# Refining a minibinder against a Calx-beta domain

An isoleucine on an exposed strand marks the center of this binding site, with a methionine beside it and a glutamate farther along the same strand. The target is a Calx-beta domain-containing protein from a Gemmatimonadaceae bacterium, possibly just one domain of it. All structures and binding effects here are calculated, and experiments would be needed to confirm them.

Target sequence: MEISATQLAAGSQMYSVTYSVTATGEADVTSVEYTDASGDAISLSDVSLPWELTFIASGGATVALTAEGTVDGKLLIEYTASDSAGSNRSSNRSCTR

Starting binder sequence: ENKWTQIFAEQKRRFLKEVLPLLEAAPGSGKAEKIIDRVNKFLEKFQRRMNELQKTGDDEEYRRFLMEFEKEEEEVFKEIMKILSE

The two are predicted to dock like this:
Amino acid sequence: MEISATQLAAGSQMYSVTYSVTATGEADVTSVEYTDASGDAISLSDVSLPWELTFIASGGATVALTAEGTVDGKLLIEYTASDSAGSNRSSNRSCTR
Amino acid sequence: ENKWTQIFAEQKRRFLKEVLPLLEAAPGSGKAEKIIDRVNKFLEKFQRRMNELQKTGDDEEYRRFLMEFEKEEEEVFKEIMKILSE
């Protein structure tokens, strides 16, 4: 399951971006793919939950998060992007088995 | 999930709340890119260590982790100020 690629507002502002993958119940997350601060796609294998990554990105950067695997319970993926004024943007996806 | 990951998350949030305005004050002379690179490497290093601690870490290991994070945080701020002063 995935959060569609989203471009942060262009401009001179900077963002604190946090990706997270969490579960209630048993989950076997075989891959996590995300877009890093440079716009490169990064792929991780066999990810232990909870998983989190925080980084700084410039205005106009793309955020994207994908997790693949199985869950007996709820699997939640989320991003949050916050600027220096405290304004934020977030999106999430969940699936239940 | 555990109190140590919540403490780390809050310390990261406070650190970034101080850093973002400094980056917005650095015009496009390459300084912002240097600062972002240093900060992102710092955050990635400690997040990777936190992920390992969540598997088997005890309270003393978490306390040491947080002390080391705070120490390097101070060094990162010094580096940021040096870059901005160039």
């Amino acid at each position: 399951m995935e959060i569609s690629a989203t471009q942060l507002a262009a401009g001179s502002q900077m963002y604190s971006v946090t990706y997270s993958v969490t579960a209630t119940g048993e989950a076997d997350v075989t891959s996590v793919e995300y877009t890093d601060a440079s716009g490169d796609a990064i792929s991780l294998s066999d990810v232990s939950l909870p998983w989190e990554l925080t980084f700084i990105a410039s205005g106009g950067a793309t955020v994207a998060l994908t997790a693949e695997g199985t869950v007996d319970g709820k699997l939640l993926i989320e991003y949050t992007a916050s600027d220096s004024a405290g304004s934020n943007r977030s999106s999430n996806r969940s699936c239940t088995r | 999930e555990n109190k140590w990951t919540q403490i780390f998350a809050e310390q990261k949030r406070r650190f970034l709340k101080e850093v973002l305005p400094l980056l917005e004050a650095a015009p496009g002379s390459g300084k912002a890119e240097k600062i972002i690179d240093r900060v992102n490497k710092f955050l990635e290093k400690f997040q990777r260590r936190m992920n390992e601690l969540q598997k088997t870490g005890d309270d003393e290991e978490y306390r040491r982790f947080l002390m080391e994070f705070e120490k390097e945080e101070e060094e990162v701020f010094k580096e940021i100020m040096k870059i901005l002063s160039e």

The 86-residue minibinder lays two helices across the site. Both reach that isoleucine, the target's Ile56, and the first extends to the target's loop at Ser84. Each candidate is made from the incumbent, the best design so far, and compared with it. All changes are to the binder.

## Candidate 1: K55R

Lys55, on the second helix, only grazes the target's Ser48. Replacing it with arginine is computed to be favorable, and K55R is carried forward. Arg55 keeps the positive charge but has no stable contact with the target, so the contacts leave this gain unexplained.

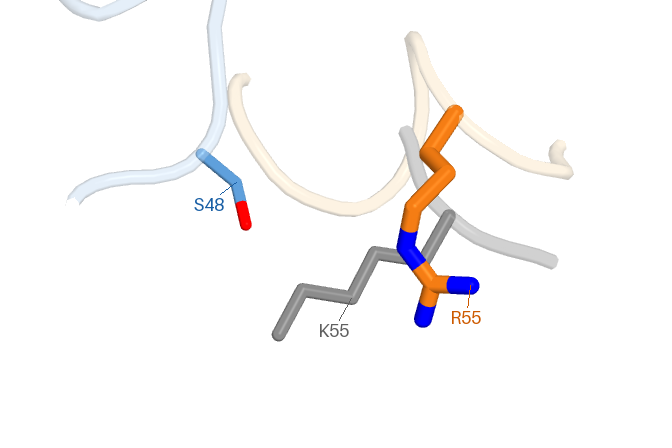
K55R near the target's Ser48, with the old side chain in gray, the new one in orange and the target in blue. The close-ups each come from a single predicted structure, whose polar contacts are dashed; a bond that most other predictions lack is treated as absent in the text.

## Candidate 2: Q47R

Gln47, also on the second helix, rests against the target's Glu52. The arginine version scores below the incumbent. Despite its charge, Arg47 forms no salt bridge with Glu52 and lies against the target's Leu53. The binder's Lys12, Asn51 and Gln54 each lose a contact, so the cost may come from disturbing these neighbors.

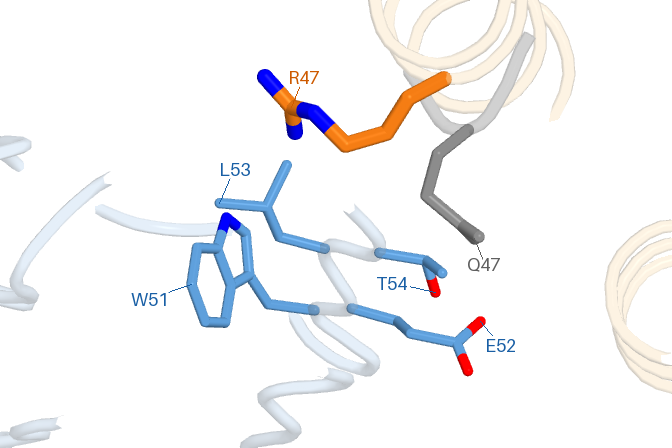
Q47R beside target residues Trp51 to Thr54.

## Candidate 3: E24F

Glu24, on the first helix, touches the target's Gln13 and Met14 and hydrogen-bonds to Ser84 and the Met14 backbone. Phenylalanine here gives a far poorer predicted binder. The ring meets the target's Ser12, Gln13 and Ser84 but can make neither hydrogen bond, probably a bad trade on so polar a patch.

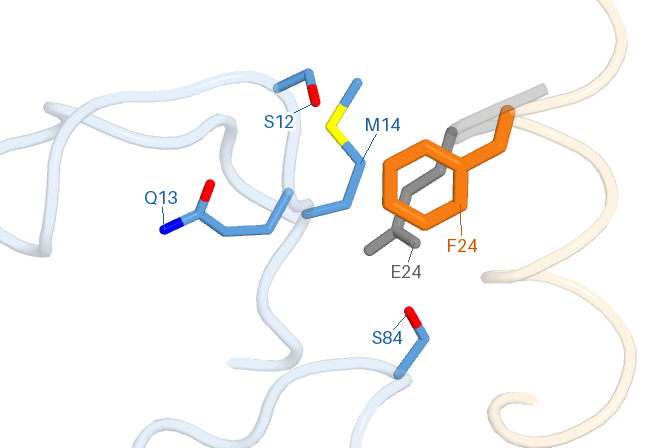
E24F among the target's Ser12, Gln13, Met14 and Ser84.

## Candidate 4: L43M

Leu43, on the second helix, sits against the target's Thr54. The change to methionine is computed to be unfavorable. Met43 touches the same residue, while the binder's Lys12 loses its hydrogen bond to it. A longer, more flexible chain may fit this spot less neatly while reaching no new partner.

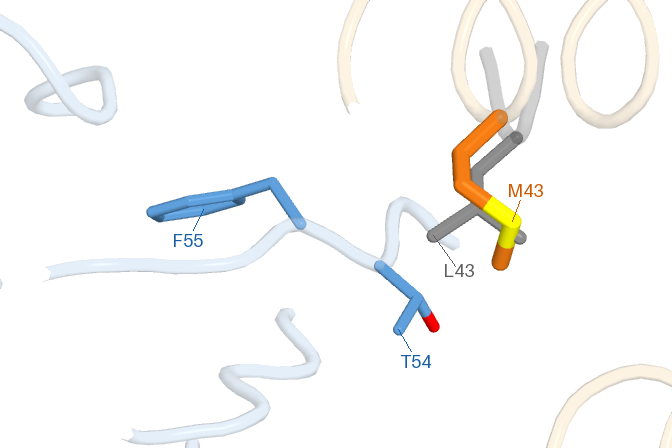
L43M next to the target's Thr54 and Phe55.

## Candidate 5: K12L and Q54L

Lys12, on the first helix, forms a salt bridge with the target's Glu52 and a hydrogen bond with Thr54. The binder's Gln54 lies against the target's Pro50. With leucine at both positions, the candidate is a poorer predicted binder.

Leu12 only brushes Thr54, Leu54 has no lasting contact, and contacts along the second helix shift. Losing the charge pair is a plausible cause, though the two changes cannot be separated.

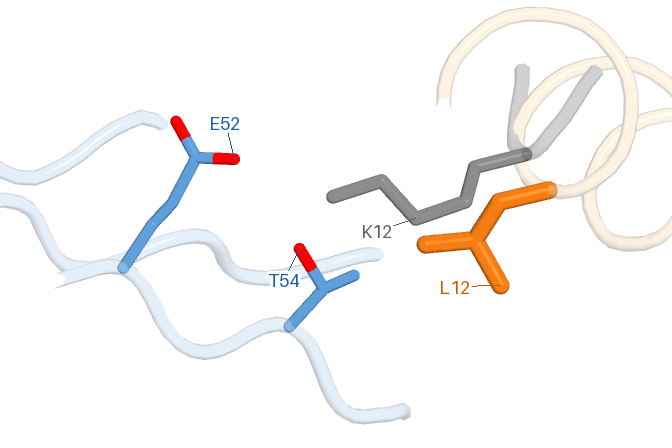
K12L beside the target's Glu52 and Thr54.

## Candidate 6: L16V and N51S

The binder's Leu16 contacts the target's Ser16 and Ile56, while Asn51 hydrogen-bonds to the target backbone at Glu52. Shortening both scores above the incumbent, so the pair joins K55R in the new incumbent.

Val16 keeps both partners, and Ser51 makes no consistent contact. Elsewhere, the binder's Thr5 meets the target's Pro50, Gln47 meets Leu53, and Lys12 leans on Thr54 instead of hydrogen-bonding to it. Smaller side chains may let the helices settle differently, but neither change can be credited alone.

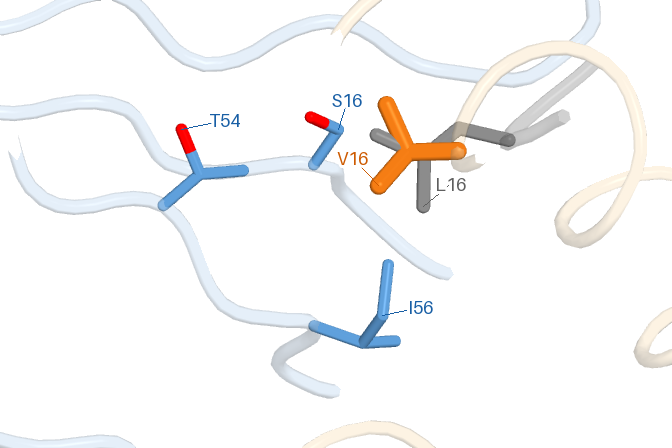
L16V near the target's Ser16, Thr54 and Ile56.

## Candidate 7: Q47V

Gln47 now touches the target's Leu53 and hydrogen-bonds to the Thr54 backbone. Valine in its place is computed to be unfavorable. Val47 contacts the target's Trp51 and Leu53 without that bond, and the binder's Asn40 stops packing against Ile56. A short, nonpolar side chain with a modest helix preference may suit this position less well than a long, polar one.

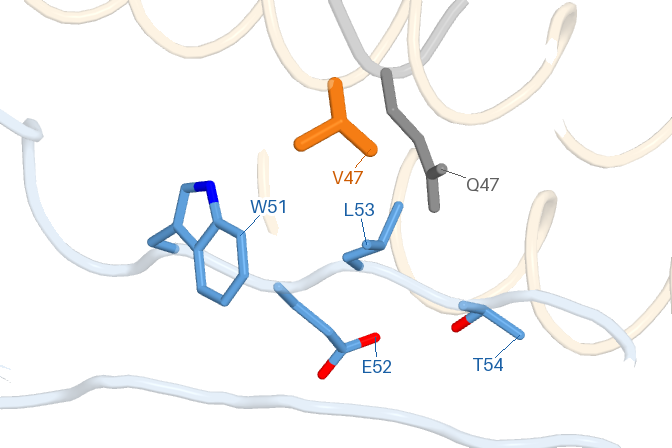
Q47V alongside the target's Trp51, Glu52, Leu53 and Thr54.

## Candidate 8: L20I and L43M

Leu20, on the first helix, nestles among the target's Met14, Tyr15, Ile56, Asp83 and Ser84, and Leu43 rests on Thr54. Changing them to isoleucine and methionine yields a poorer predicted binder.

Met43 stays on Thr54, but Ile20 reaches only the target's Ser16 and Ile56. Branching closer to the backbone may keep it out of the hollow that leucine fills. However, L43M was unfavorable alone and could account for the drop.

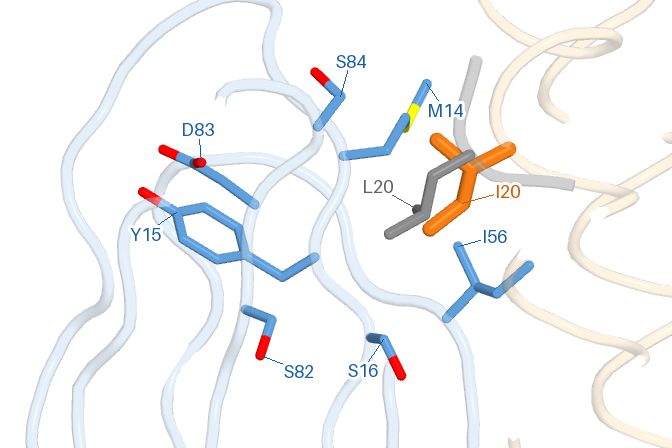
L20I with the target's Met14, Tyr15, Ser16, Ile56, Asp83 and Ser84.

## Candidate 9: T5G and N40V

The binder's Thr5 touches the target's Pro50. Asn40, on the second helix, lies against the target's Phe55 and Ile56 and hydrogen-bonds to the Ile56 backbone. The double change scores far below the incumbent.

No reliable bound arrangement emerges, so new contacts cannot be described. Valine's side chain cannot hydrogen-bond to a strand, and glycine tends to loosen helices, so either could contribute.

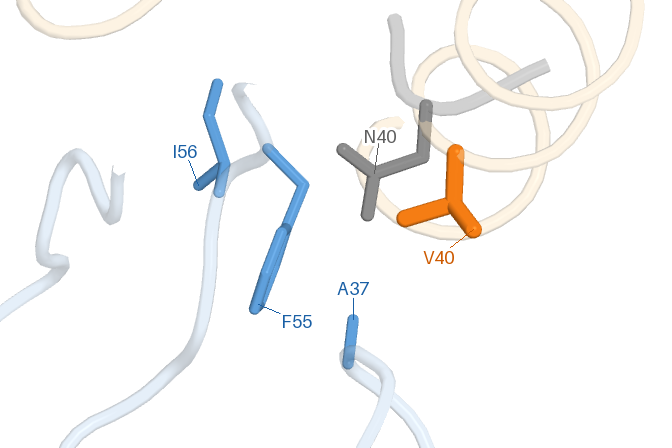
N40V near the target's Ala37, Phe55 and Ile56.

## Candidate 10: I36Y

Ile36, on the second helix, makes hydrophobic contact with the target's Met14 and Ile56. Tyrosine here is computed to be unfavorable. It keeps both partners, but the binder's Asn40 loses touch with the target's Phe55. The bulky ring may displace the next turn of the helix.

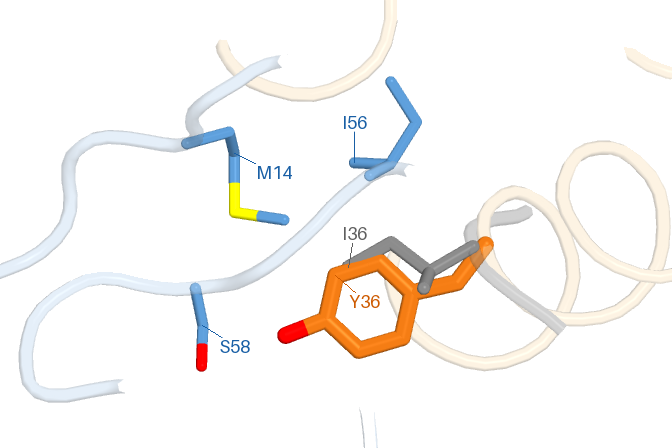
I36Y beside the target's Met14, Ile56 and Ser58.

## Candidate 11: L20M and E24N

Leu20 occupies the hollow between the target's Met14, Ile56 and the Asp83 loop, and Glu24 hydrogen-bonds to Ser84. The methionine and asparagine pair scores about level with the incumbent, which stays.

Met20 retains leucine's partners except Ile56, and Asn24 preserves the hydrogen bond, though the binder's Val16 loses its contacts. Both replacements seem able to do much the same job as the originals.

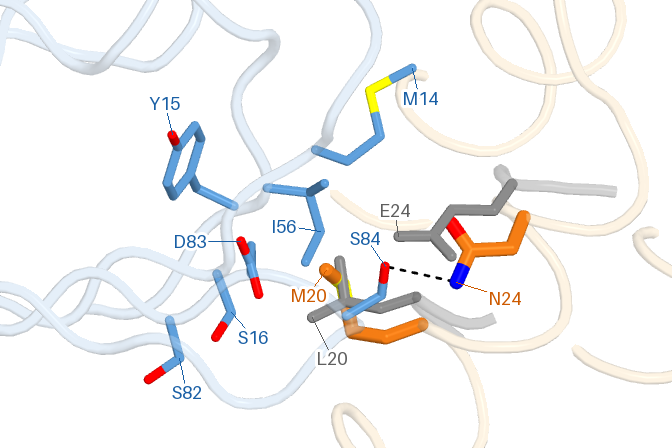
L20M and E24N with the target's Met14, Tyr15, Ile56, Asp83 and Ser84.

## Candidate 12: Q47R

Arginine is tried again, now in a design where Gln47 touches the target's Leu53 and bonds to the Thr54 backbone. The change is computed to be roughly neutral and is not kept. Arg47 holds on to Leu53 without the bond, so that bond alone cannot explain valine's penalty. The contrast with candidate 2 suggests that a change's effect depends on the surrounding sequence.

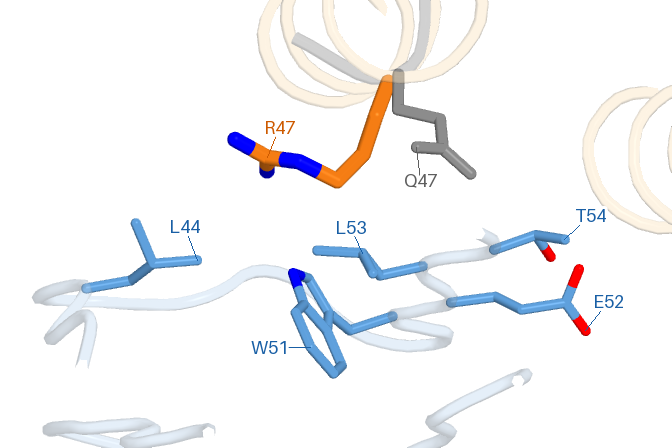
Q47R near the target's Leu44 and Trp51 to Thr54.

## Candidate 13: Q54M

The binder's Gln54 touches the target's Ser48 and hydrogen-bonds to the Pro50 backbone. With methionine, predicted binding is essentially unchanged, and the incumbent stands. Met54 lies against both loop residues, so nonpolar contact may make up for the missing bond.

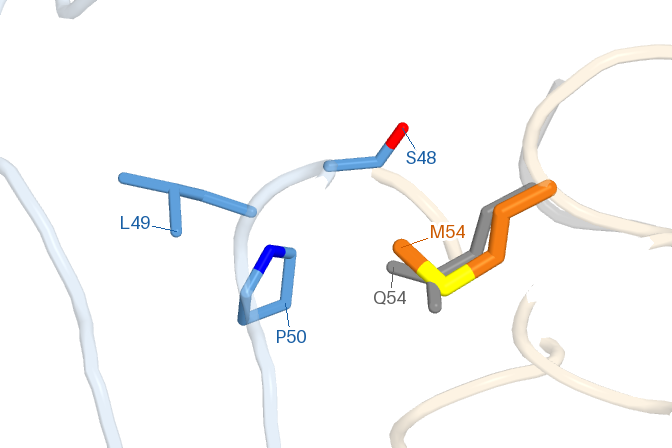
Q54M at the target loop of Ser48, Leu49 and Pro50.

## Candidate 14: L23W and N40W

Leu23, on the first helix, contacts the target's Met14, while Asn40 sits on Phe55 and Ile56 with its backbone hydrogen bond. Tryptophan at both positions is computed to be strongly unfavorable.

Trp23 stays on Met14, but Trp40 leaves Ile56 and spreads over the target's Tyr34, Asp36, Leu53 and Phe55. The binder's Gln47 also loses its backbone bond. Broader contact apparently fails to replace bonding to the strand, although Trp23 may share the responsibility.

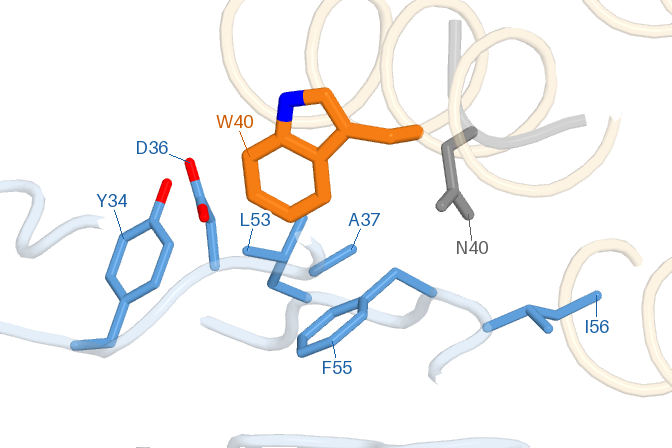
N40W among the target's Tyr34, Asp36, Leu53, Phe55 and Ile56.

## Candidate 15: A9I

Ala9, on the first helix, makes only glancing contact with the target's Glu52. The isoleucine candidate is a much poorer predicted binder. Ile9 presses against Glu52, and the binder's Arg13 gains a salt bridge to it. Yet Asn40 stops packing on the target's Ile56, and Gln47 loses its bond to Thr54. Extra bulk beside a charged group may push the binder out of position.

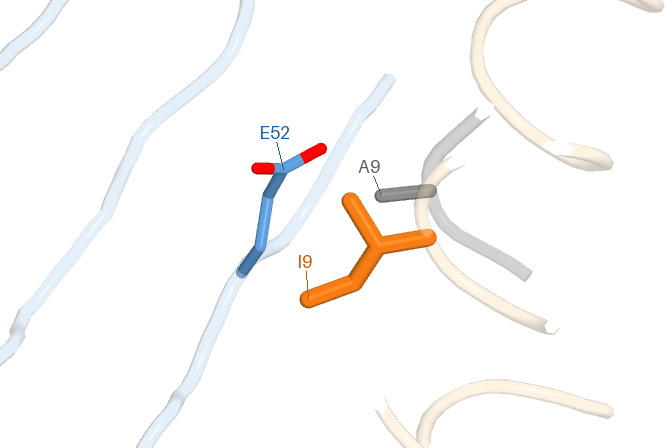
A9I beside the target's Glu52.

## Candidate 16: E24Q

Glu24 hydrogen-bonds to the target's Ser84. Its uncharged counterpart, glutamine, scores about the same and is not adopted. Gln24 keeps the bond, suggesting that hydrogen bonding matters more here than negative charge.

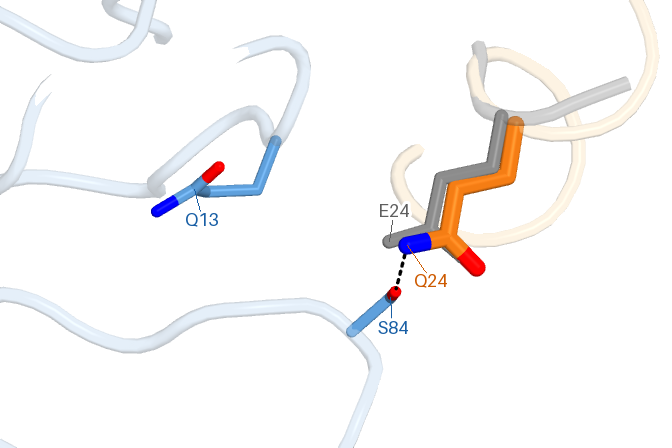
E24Q near the target's Gln13 and Ser84.

## Candidate 17: L43F

Leu43, against the target's Thr54, becomes phenylalanine. This candidate scores below the incumbent. The ring still touches Thr54, and the binder's Leu23 and Val39 reach the target's Ile56, but Asn40 no longer packs there. As with methionine, a departure from leucine's shape seems to unsettle nearby contacts.

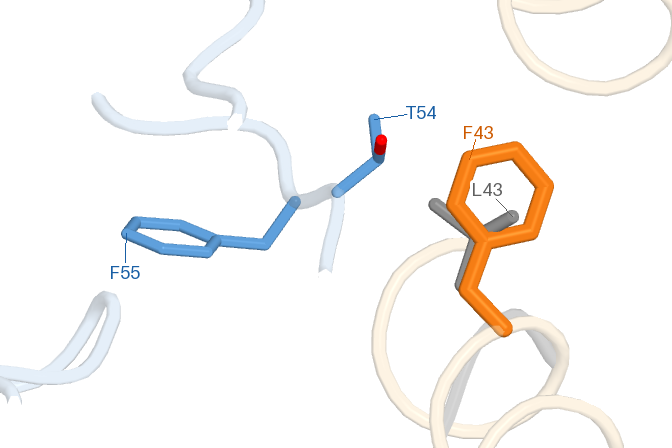
L43F against the target's Thr54 and Phe55.

## Candidate 18: P21I

Pro21, on the first helix, just skims the target's Ser84. Isoleucine makes little difference to predicted binding, so proline remains. Ile21 is equally remote from the target, which probably explains the tolerance.

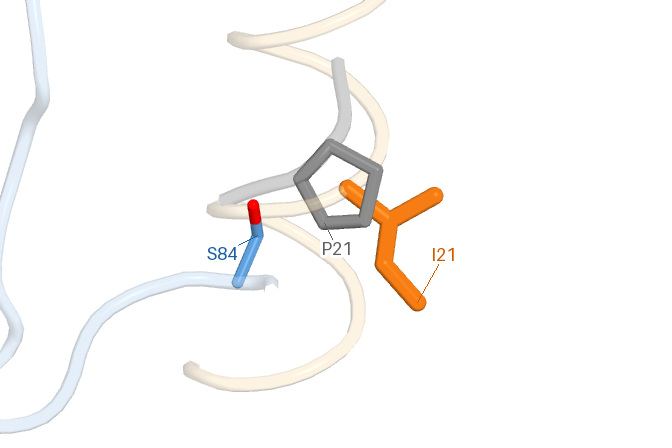
P21I near the target's Ser84.

## Candidate 19: E24M and L43Y

Glu24 bonds to the target's Ser84, and Leu43 contacts Thr54. Introducing methionine and tyrosine together is computed to be unfavorable.

Met24 loses the bond and only brushes the target's Ser12, Met14 and Ser84. Tyr43 remains on Thr54, while the binder's Val16 loses Ile56 and Leu20 loses Tyr15. Both changes resemble earlier unfavorable ones, but their shares are unknown.

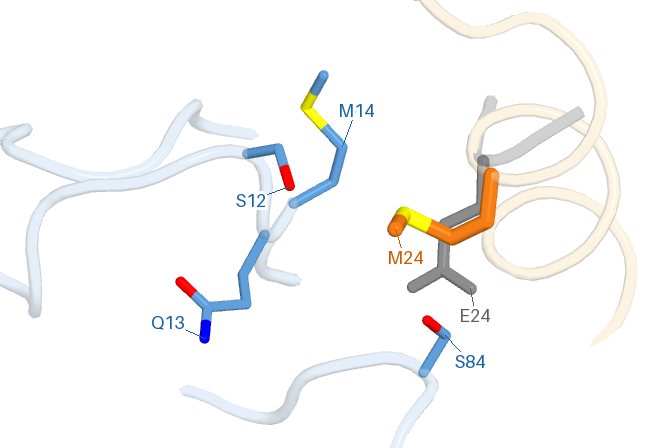
E24M with the target's Ser12, Gln13, Met14 and Ser84.

## The final design and what the target wants

The best design is candidate 6, carrying L16V, N51S and K55R. It is a better predicted binder than the start, and its interface is modelled with confidence.

Final binder sequence: ENKWTQIFAEQKRRFVKEVLPLLEAAPGSGKAEKIIDRVNKFLEKFQRRMSELQRTGDDEEYRRFLMEFEKEEEEVFKEIMKILSE

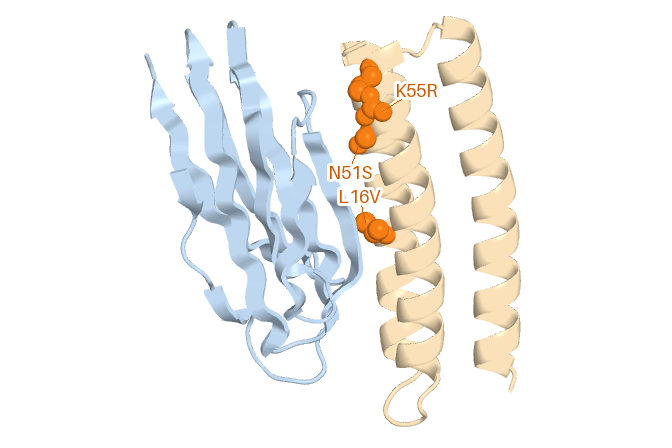
The final complex, with the target in pale blue, the binder in pale orange and the changed side chains as orange spheres.

The predictions favor moderately sized hydrophobic side chains around the target's Met14 and Ile56, supplied by the binder's Val16, Leu20, Leu23 and Ile36. Against the target's Thr54, Leu43 does better than either methionine or phenylalanine.

Around this core, they favor polar partners. Binder position 24 suits a side chain that can hydrogen-bond to the target's Ser84, charged or not, and position 47 suits a long, polar one, with glutamine the safest. Asn40, bonding to the target's Ile56 backbone, and Lys12, pairing with its Glu52, look worth keeping, though each was only replaced alongside another change.

At the margins, the predictions favor Arg55 and the Val16 and Ser51 pair, and they tolerate Ile21 and Met54. They argue against enlarging Ala9 to isoleucine and against aromatic rings at binder positions 24, 36 and 43, and possibly 23 and 40. On this target, added bulk often creates new contacts while predicted binding falls.